Substitutions in a minibinder against a Pseudoalteromonas porin family protein

The target was a porin family protein from Pseudoalteromonas, possibly a single domain of it. The site lay mostly on its strands, a surface of aromatic and aliphatic side chains with polar and charged residues at its margin.

Target sequence: MKKQLLCLGLALACNYAHANEYYIGADYLQLSTDFDGNSASPTVNNIKLGAELYNGIFLELQGGVSSSDDDLLGVTTDIDQNYSAFFRFRSPNYDGFSVDLALGYARTEVLFSGKPSVYDGLEEFSGFAWGGRVNYDLPYNFRINADYQQRYNKDDILIDAWGVGLSYVF

Starting minibinder, 77 residues: PPELLEAIEPNMPVIAIIGEILTEVIKDDDDDDDDAEDDIEQLEPMLDIVYVFVYFNIVIEFKQNDDAAGADDDDDD

Predicted complex (target, then binder):
């Protein structure tokens, strides 16, 4: 894939888009990290930035840090950092509601700590991600959402998340 | 109908391009071919679902626009 052609296509879309939507927001997400049937449920606060590339198709970047950790069997699981990029495909608005399907790529950095300290470690989980979002429009260009996303599903490890958020739309 | 086809046709290559971008990101990030294959096996059915979802979104929006544009024509009663 030629990255230069991709960059040119995105730049042209930005320059010619008269009705492009942009948004900035925040999500509160509870992650579920399942390791062979044992799961931990830390929470994160993420910032999101989105831009409409083509009618109803968006690029959204997300990133954030831990809000709370979780203990499992004496080991603390904490989401040190998480990042993702999604292409979102949004439905027409219906009575203020819309639905997104998302395809993307996610990176989740999980910090394990406990006793003894031999269990301490930072693990990185990157992979194909997908999700769904229900949006509801509020007055004054605000939008609330409820999200589900699967961030990693390989090697008997599942990382998914659900939560709620708020955006400002320009 | 030819008007509906004209509305659908430009969106299909965009979805295909997005699929190719994600495939390249997956391949570039994973040095292990088995890990990349697992991600691509998840991507492919999700692309099919996206095609169907986008098709219905366009049909819904096209019908809404056609109803608005044809309001005077429907006054033939």
């Amino acid at each position: 894939m030629k990255k230069q052609l991709l960059c040119l296509g995105l730049a042209l879309a930005c320059n010619y888009a008269h009705a492009n939507e942009y948004y900035i927001g925040a999500d509160y997400l509870q992650l579920s990290t399942d390791f062979d049937g044992n799961s931990a449920s830390p929470t994160v606060n993420n910032i999101k930035l989105g831009a409409e590339l083509y009618n109803g198709i968006f690029l959204e970047l997300q990133g954030g840090v831990s809000s709370s950790d979780d203990d499992l069997l004496g080991v603390t699981t904490d989401i040190d950092q998480n990042y993702s990029a999604f292409f979102r495909f949004r439905s027409p608005n219906y009575d203020g509601f819309s639905v997104d399907l998302a395809l993307g790529y996610a990176r989740t950095e999980v910090l394990f700590s406990g006793k003894p300290s031999v269990y301490d470690g930072l693990e990185e989980f990157s992979g194909f991600a997908w999700g769904g979002r229900v949006n509801y429009d509020l007055p004054y260009n605000f939008r609330i959402n409820a999200d589900y996303q699967q961030r990693y599903n390989k090697d008997d490890i599942l990382i998914d998340a659900w939560g709620v958020g708020l955006s400002y739309v320009f | 109908p030819p008007e509906l086809l004209e509305a659908i046709e430009p969106n299909m290559p965009v979805i295909a391009i997005i699929g190719e971008i994600l495939t390249e990101v997956i391949k570039d990030d994973d040095d292990d071919d088995d890990d990349a294959e697992d991600d691509i096996e998840q991507l492919e059915p999700m692309l099919d679902i996206v095609y169907v979802f986008v098709y219905f979104n366009i049909v819904i929006e096209f019908k809404q626009n056609d109803d608005a544009a044809g309001a005077d024509d429907d006054d033939d009663d």

The binder's first helix ran from target Y54 across F87 to Y105, and its second from target K154 across F128, L103 and F89 to P92. All structures and changes in binding described here were predicted, not measured. Each round made substitutions in the best binder so far, called the template.

1. D30Q, D35A and M46G were made together. Binder D30, in the loop between the helices, had formed a salt bridge with target K154. On the second helix, D35 had sat near the like charge of target D155, and M46 had rested against target L103, F128 and W130. The variant ranked far worse and could not be placed reliably on the target. Glycine removes a hydrophobic side chain and weakens helices, making M46G a plausible cause, though it was not tested alone.

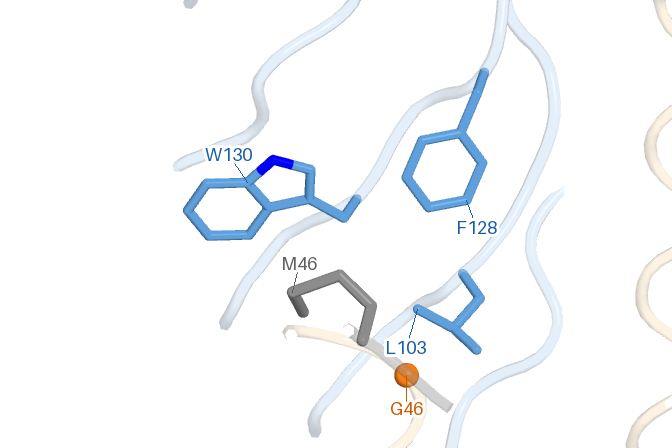
M46G laid onto the template's pose, with the old side chain gray, the new residue orange, and target L103, F128 and W130 blue. Each close-up shows one of several predicted models, with close polar atoms joined by dashes; the discussion ignores those that don't recur across predictions.

2. L47V and N57H changed the second helix, where L47 had touched target L103 and N57 had met target S91 and P92. Computed binding went down. The histidine kept the same partners and binder V14 gained contact with target I57, but the valine at 47 only grazed target L103. Its shorter reach may have loosened the hydrophobic packing.

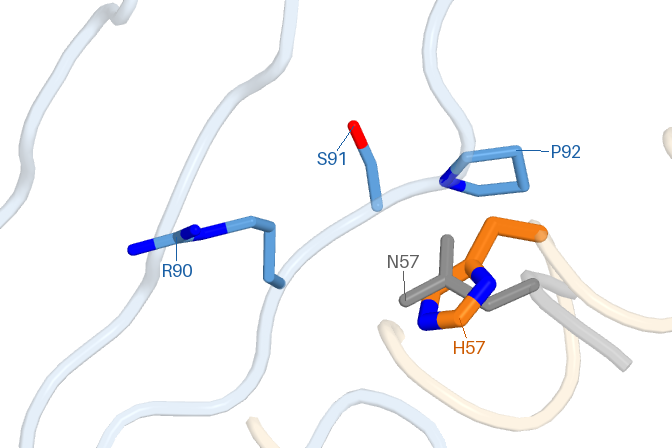
N57H beside target R90, S91 and P92.

3. This round combined L22E, D30G and V50L. In the template, first-helix L22 had covered target F87, L103 and G104, D30 had paired with target K154, and second-helix V50 had touched target F89 and L103. Computed binding fell sharply, leaving no dependable model of the complex. Burying a carboxylate in a nonpolar patch was probably costly, although a looser loop or crowding at binder position 50 could have contributed.

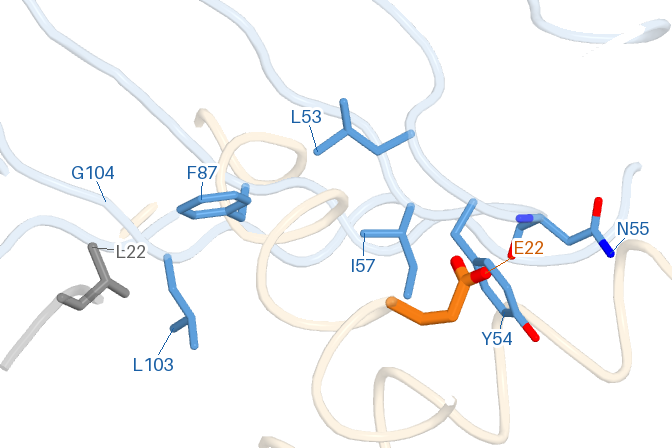
L22E overlaid on the template's pose, with target residues including F87, L103 and G104.

4. Next came D29F, Q42E and L43Y. Binder D29, ending the first helix, had hydrogen-bonded to target Y105. Second-helix Q42 and L43 had both leaned on target F128, the glutamine also bonding to the backbone of target N153. The design ranked far below the template, and its position was uncertain. Lost hydrogen bonds, a new charge or the tyrosine's bulk could each have been responsible.

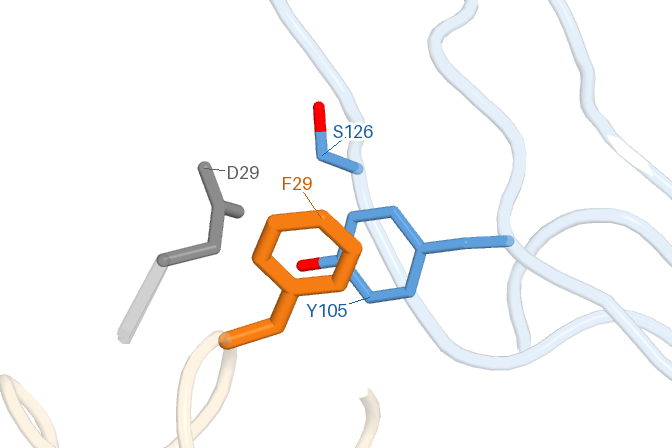
D29F on the template's pose, near target Y105 and S126.

5. N11H was paired with D30Q. Binder N11, on the first helix, had touched target Y54, while D30 had held the salt bridge to target K154. The variant ranked better and became the template. Binder H11 stayed against target Y54 and added a hydrogen bond to the backbone of target N55. Binder Q30 hydrogen-bonded to target Y105, K154 and the S126 backbone, and binder P10 and V14 gained contacts with target Y54 and I57, respectively. Glutamine is longer than aspartate and can donate as well as accept hydrogen bonds, which may have suited this polar margin, but the gain belonged to the pair.

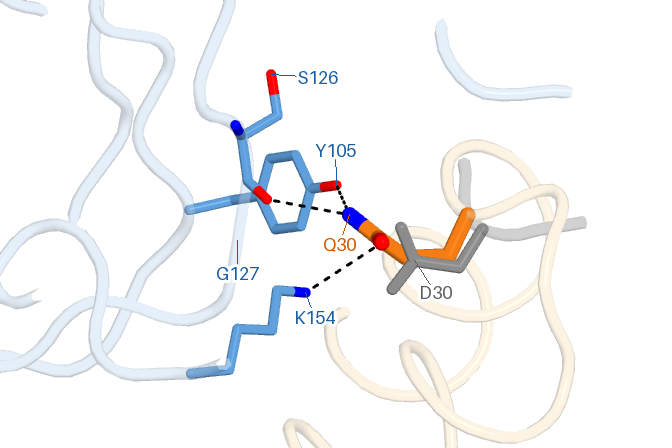
D30Q among target Y105, S126, G127 and K154.

6. P1S, V14I and E24L followed. Of these binder residues, only V14 on the first helix had made steady contact, with target I57. Computed binding went up, and all three were carried into the new template. Binder I14 reached both Y54 and I57 of the target, and binder H11 now touched target I57 too. The extra carbon may have filled this patch better, though effects of the other two substitutions could not be excluded.

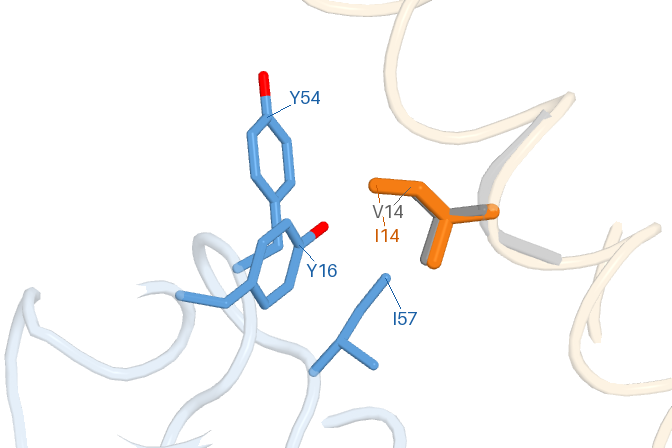
V14I with target Y16, Y54 and I57.

7. P10E was tried with M46G. Binder P10 had lain against target Y54, and M46 against target L103, F128 and W130. The result ranked far worse, with no trustworthy bound structure. M46G had now appeared in two large losses with different companions, strengthening the suspicion that the methionine anchored the second helix.

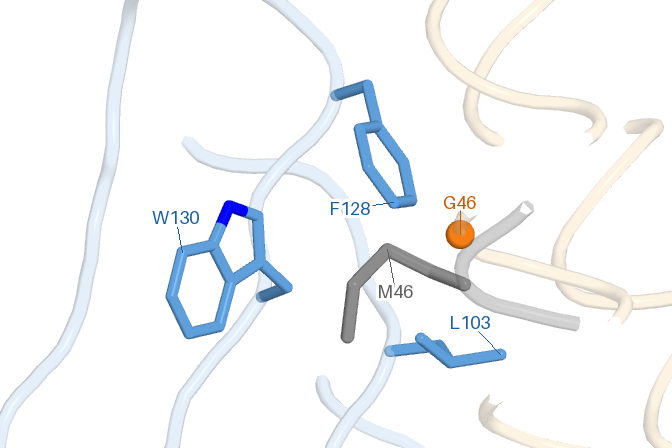
M46G superposed on the template's pose at target L103, F128 and W130.

8. P10E, H11E and I14V altered the binder cluster around target Y54, in which H11 and I14 had also touched target I57, and H11 had bonded to the backbone of target N55. Computed binding was essentially unchanged, and the template stayed. The backbone bond disappeared, but binder E10 hydrogen-bonded to target Y54, binder E61 bonded to target N55, and positions 11 and 14 kept their packing partners. The new bonds may have offset the loss. Tolerance of P10E here pointed further toward M46G in round 7.

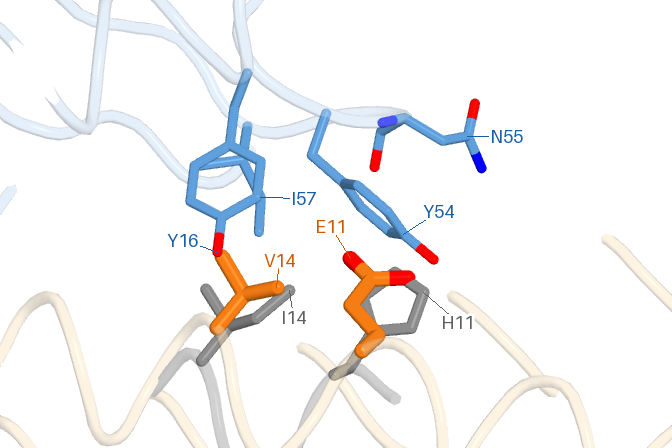
H11E and I14V near target Y16, Y54, N55 and I57.

9. The substitutions were Q30A, M46P and D77N. Binder Q30 had bonded to target Y105, S126 and K154, M46 had covered target L103, F128 and W130, and terminal D77 had lacked a steady partner. Computed binding dropped steeply, and no reliable complex emerged. Proline probably distorted the helix while giving up the methionine's packing, and alanine could not have supplied the glutamine's side-chain hydrogen bonds.

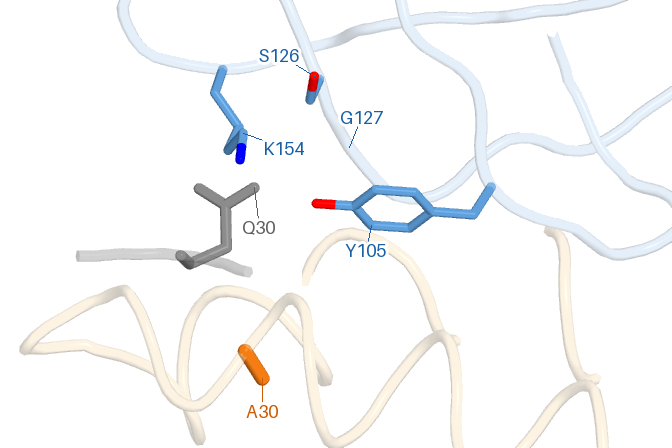
Q30A laid onto the template's pose beside target Y105, S126, G127 and K154.

10. D35A, E61Q and D67A removed acidic groups from the second helix. Binder D35 had touched target K154 close to target D155, E61 had brushed target N55 and P92, and D67 had made no lasting contact. The variant ranked about level with the template and was not kept. The alanine at 35 scarcely reached target K154, while binder Q61 settled against target P92. Any relief of charge repulsion may have been cancelled by lost packing.

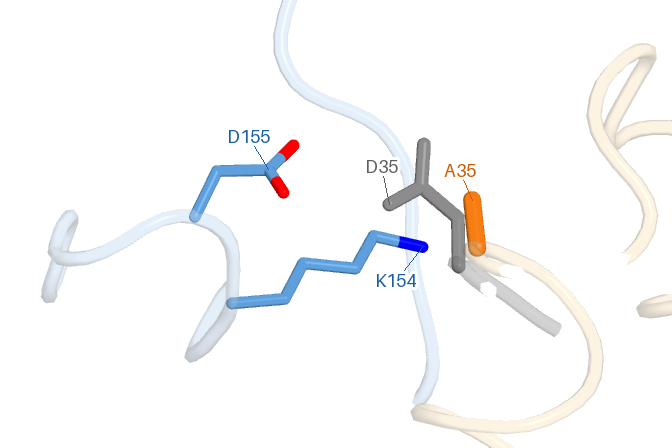
D35A next to target K154 and D155.

11. D35A and E61Q returned, this time with V59K. Binder D35 had sat by target K154 and D155, E61 had skimmed target N55 and P92, and second-helix V59 had no stable partner. Computed binding held about steady, so the template remained. Contacts shifted as in round 10, and the lysine did not engage the target. Together the two rounds suggested that D35A had contributed little to the loss in round 1.

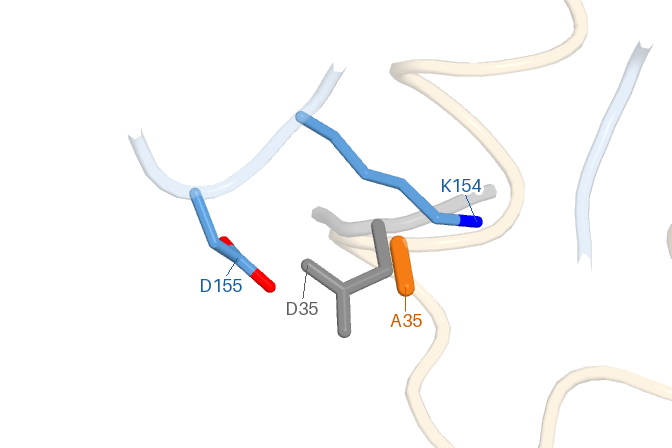
D35A with target K154 and D155.

12. Q42Y and L43S replaced neighboring binder residues that had rested on target F128, with Q42 also bonded to the backbone of target N153. This design ranked far worse, and its placement could not be trusted. Small, polar serine would cover a phenyl ring poorly compared with leucine, a likely cost, although the tyrosine may have added to it.

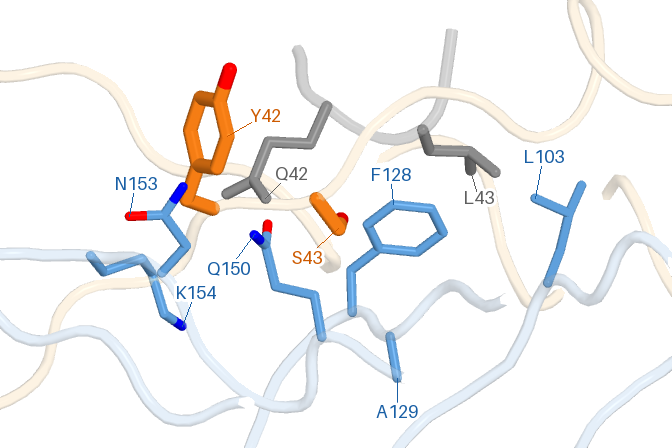
Q42Y and L43S on the template's pose, with target residues including L103, F128 and N153.

13. V54S, N57F and Q64M lay farther along the second helix. V54 had contacted target F89, N57 had met target S91 and P92, and Q64 had lightly touched target P92 and Y94. The variant ranked worse. The phenylalanine kept the old partners and added target R90, and the methionine only skimmed target P92 and N93, while the serine nearly lost target F89. Weaker nonpolar cover of that ring may have outweighed the added contact.

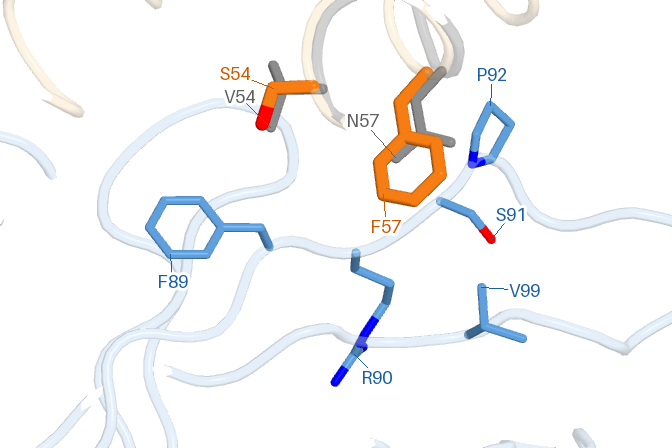
N57F and V54S with target F89, R90, S91, P92 and V99.

14. I15V, L43K and V54R were combined. First-helix I15 had grazed target F89, whereas binder L43 and V54 had sat against target F128 and F89, respectively. Computed binding went far down, without a credible bound arrangement. Charged side chains probably suited these aromatic patches poorly, consistent with the earlier losses involving polar replacements at binder positions 43 and 54.

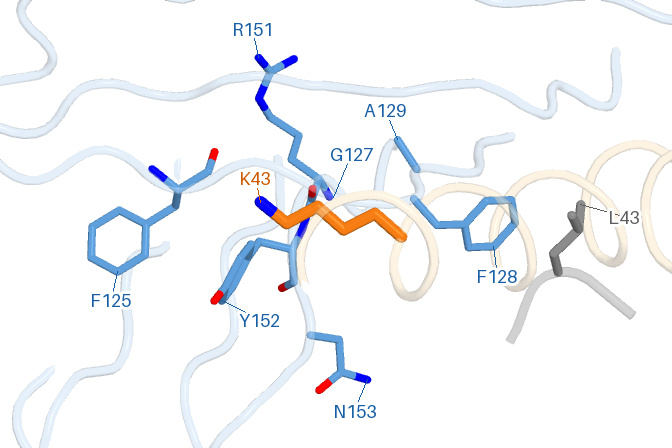
L43K overlaid on the template's pose, with target residues including G127, F128 and N153.

15. L22F was made with Q42Y. Binder L22 had covered target F87, L103 and G104, and Q42 had touched target F128 and bonded to the backbone of target N153. Computed binding went down. The phenylalanine kept the leucine's partners, and the tyrosine lay against target F128 and N153, still hydrogen-bonding to the latter but no longer to its backbone. Binder E61 also gained a bond to target N55. These contacts did not explain the decline.

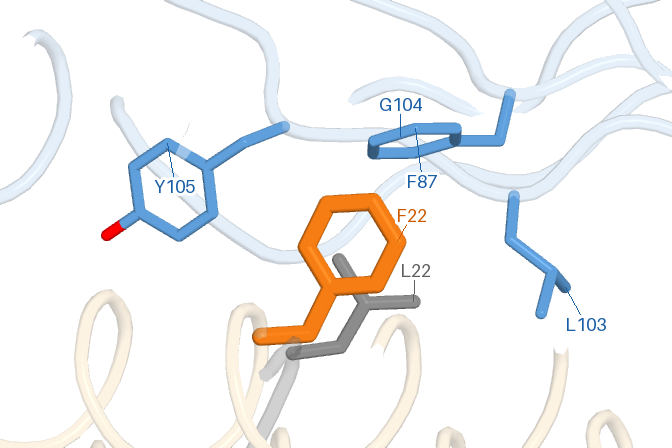
L22F against target F87, L103, G104 and Y105.

The best design was the template from round 6, carrying P1S, N11H, V14I, E24L and D30Q. It ranked far better than the start, and its interface was predicted with confidence.

Final sequence: SPELLEAIEPHMPIIAIIGEILTLVIKDDQDDDDDAEDDIEQLEPMLDIVYVFVYFNIVIEFKQNDDAAGADDDDDD

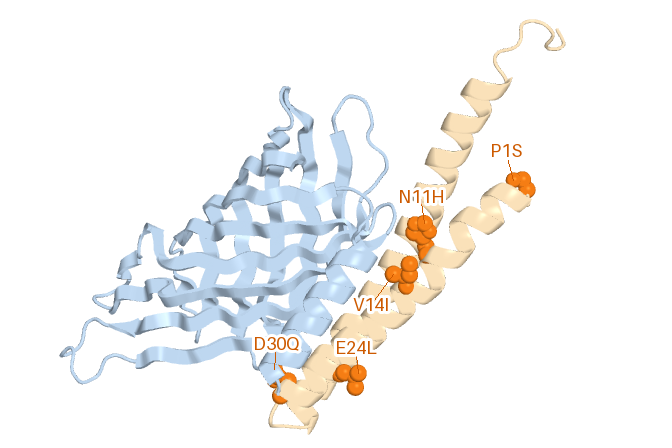
The whole final complex, with the target pale blue, the binder pale orange, and side chains that differ from the start as orange spheres.

The predictions favored a largely aliphatic binder face over the target's hydrophobic strands: L22 on target F87 and L103, L43 and M46 on target F128, L47 and V50 on target L103, and V54 on target F89. Every variant that altered one of these ranked worse, though none was changed alone. Binder I18, I21, V25, I26 and F53 extended this face, and binder D39 formed a salt bridge with target K154, but these went untested.

At the margins, the predictions favored hydrogen-bonding side chains: binder D29 and Q30 by target Y105, and binder Q42 at the backbone of target N153. Binder H11 and I14 suited target Y54 and I57, although that patch accepted alternatives, and removing the acids at binder positions 35, 61 and 67 made little difference. The changes to avoid, by these predictions, were glycine or proline at binder position 46 and charged, polar or shortened side chains in the hydrophobic center, where variants with larger aromatic rings also ranked worse.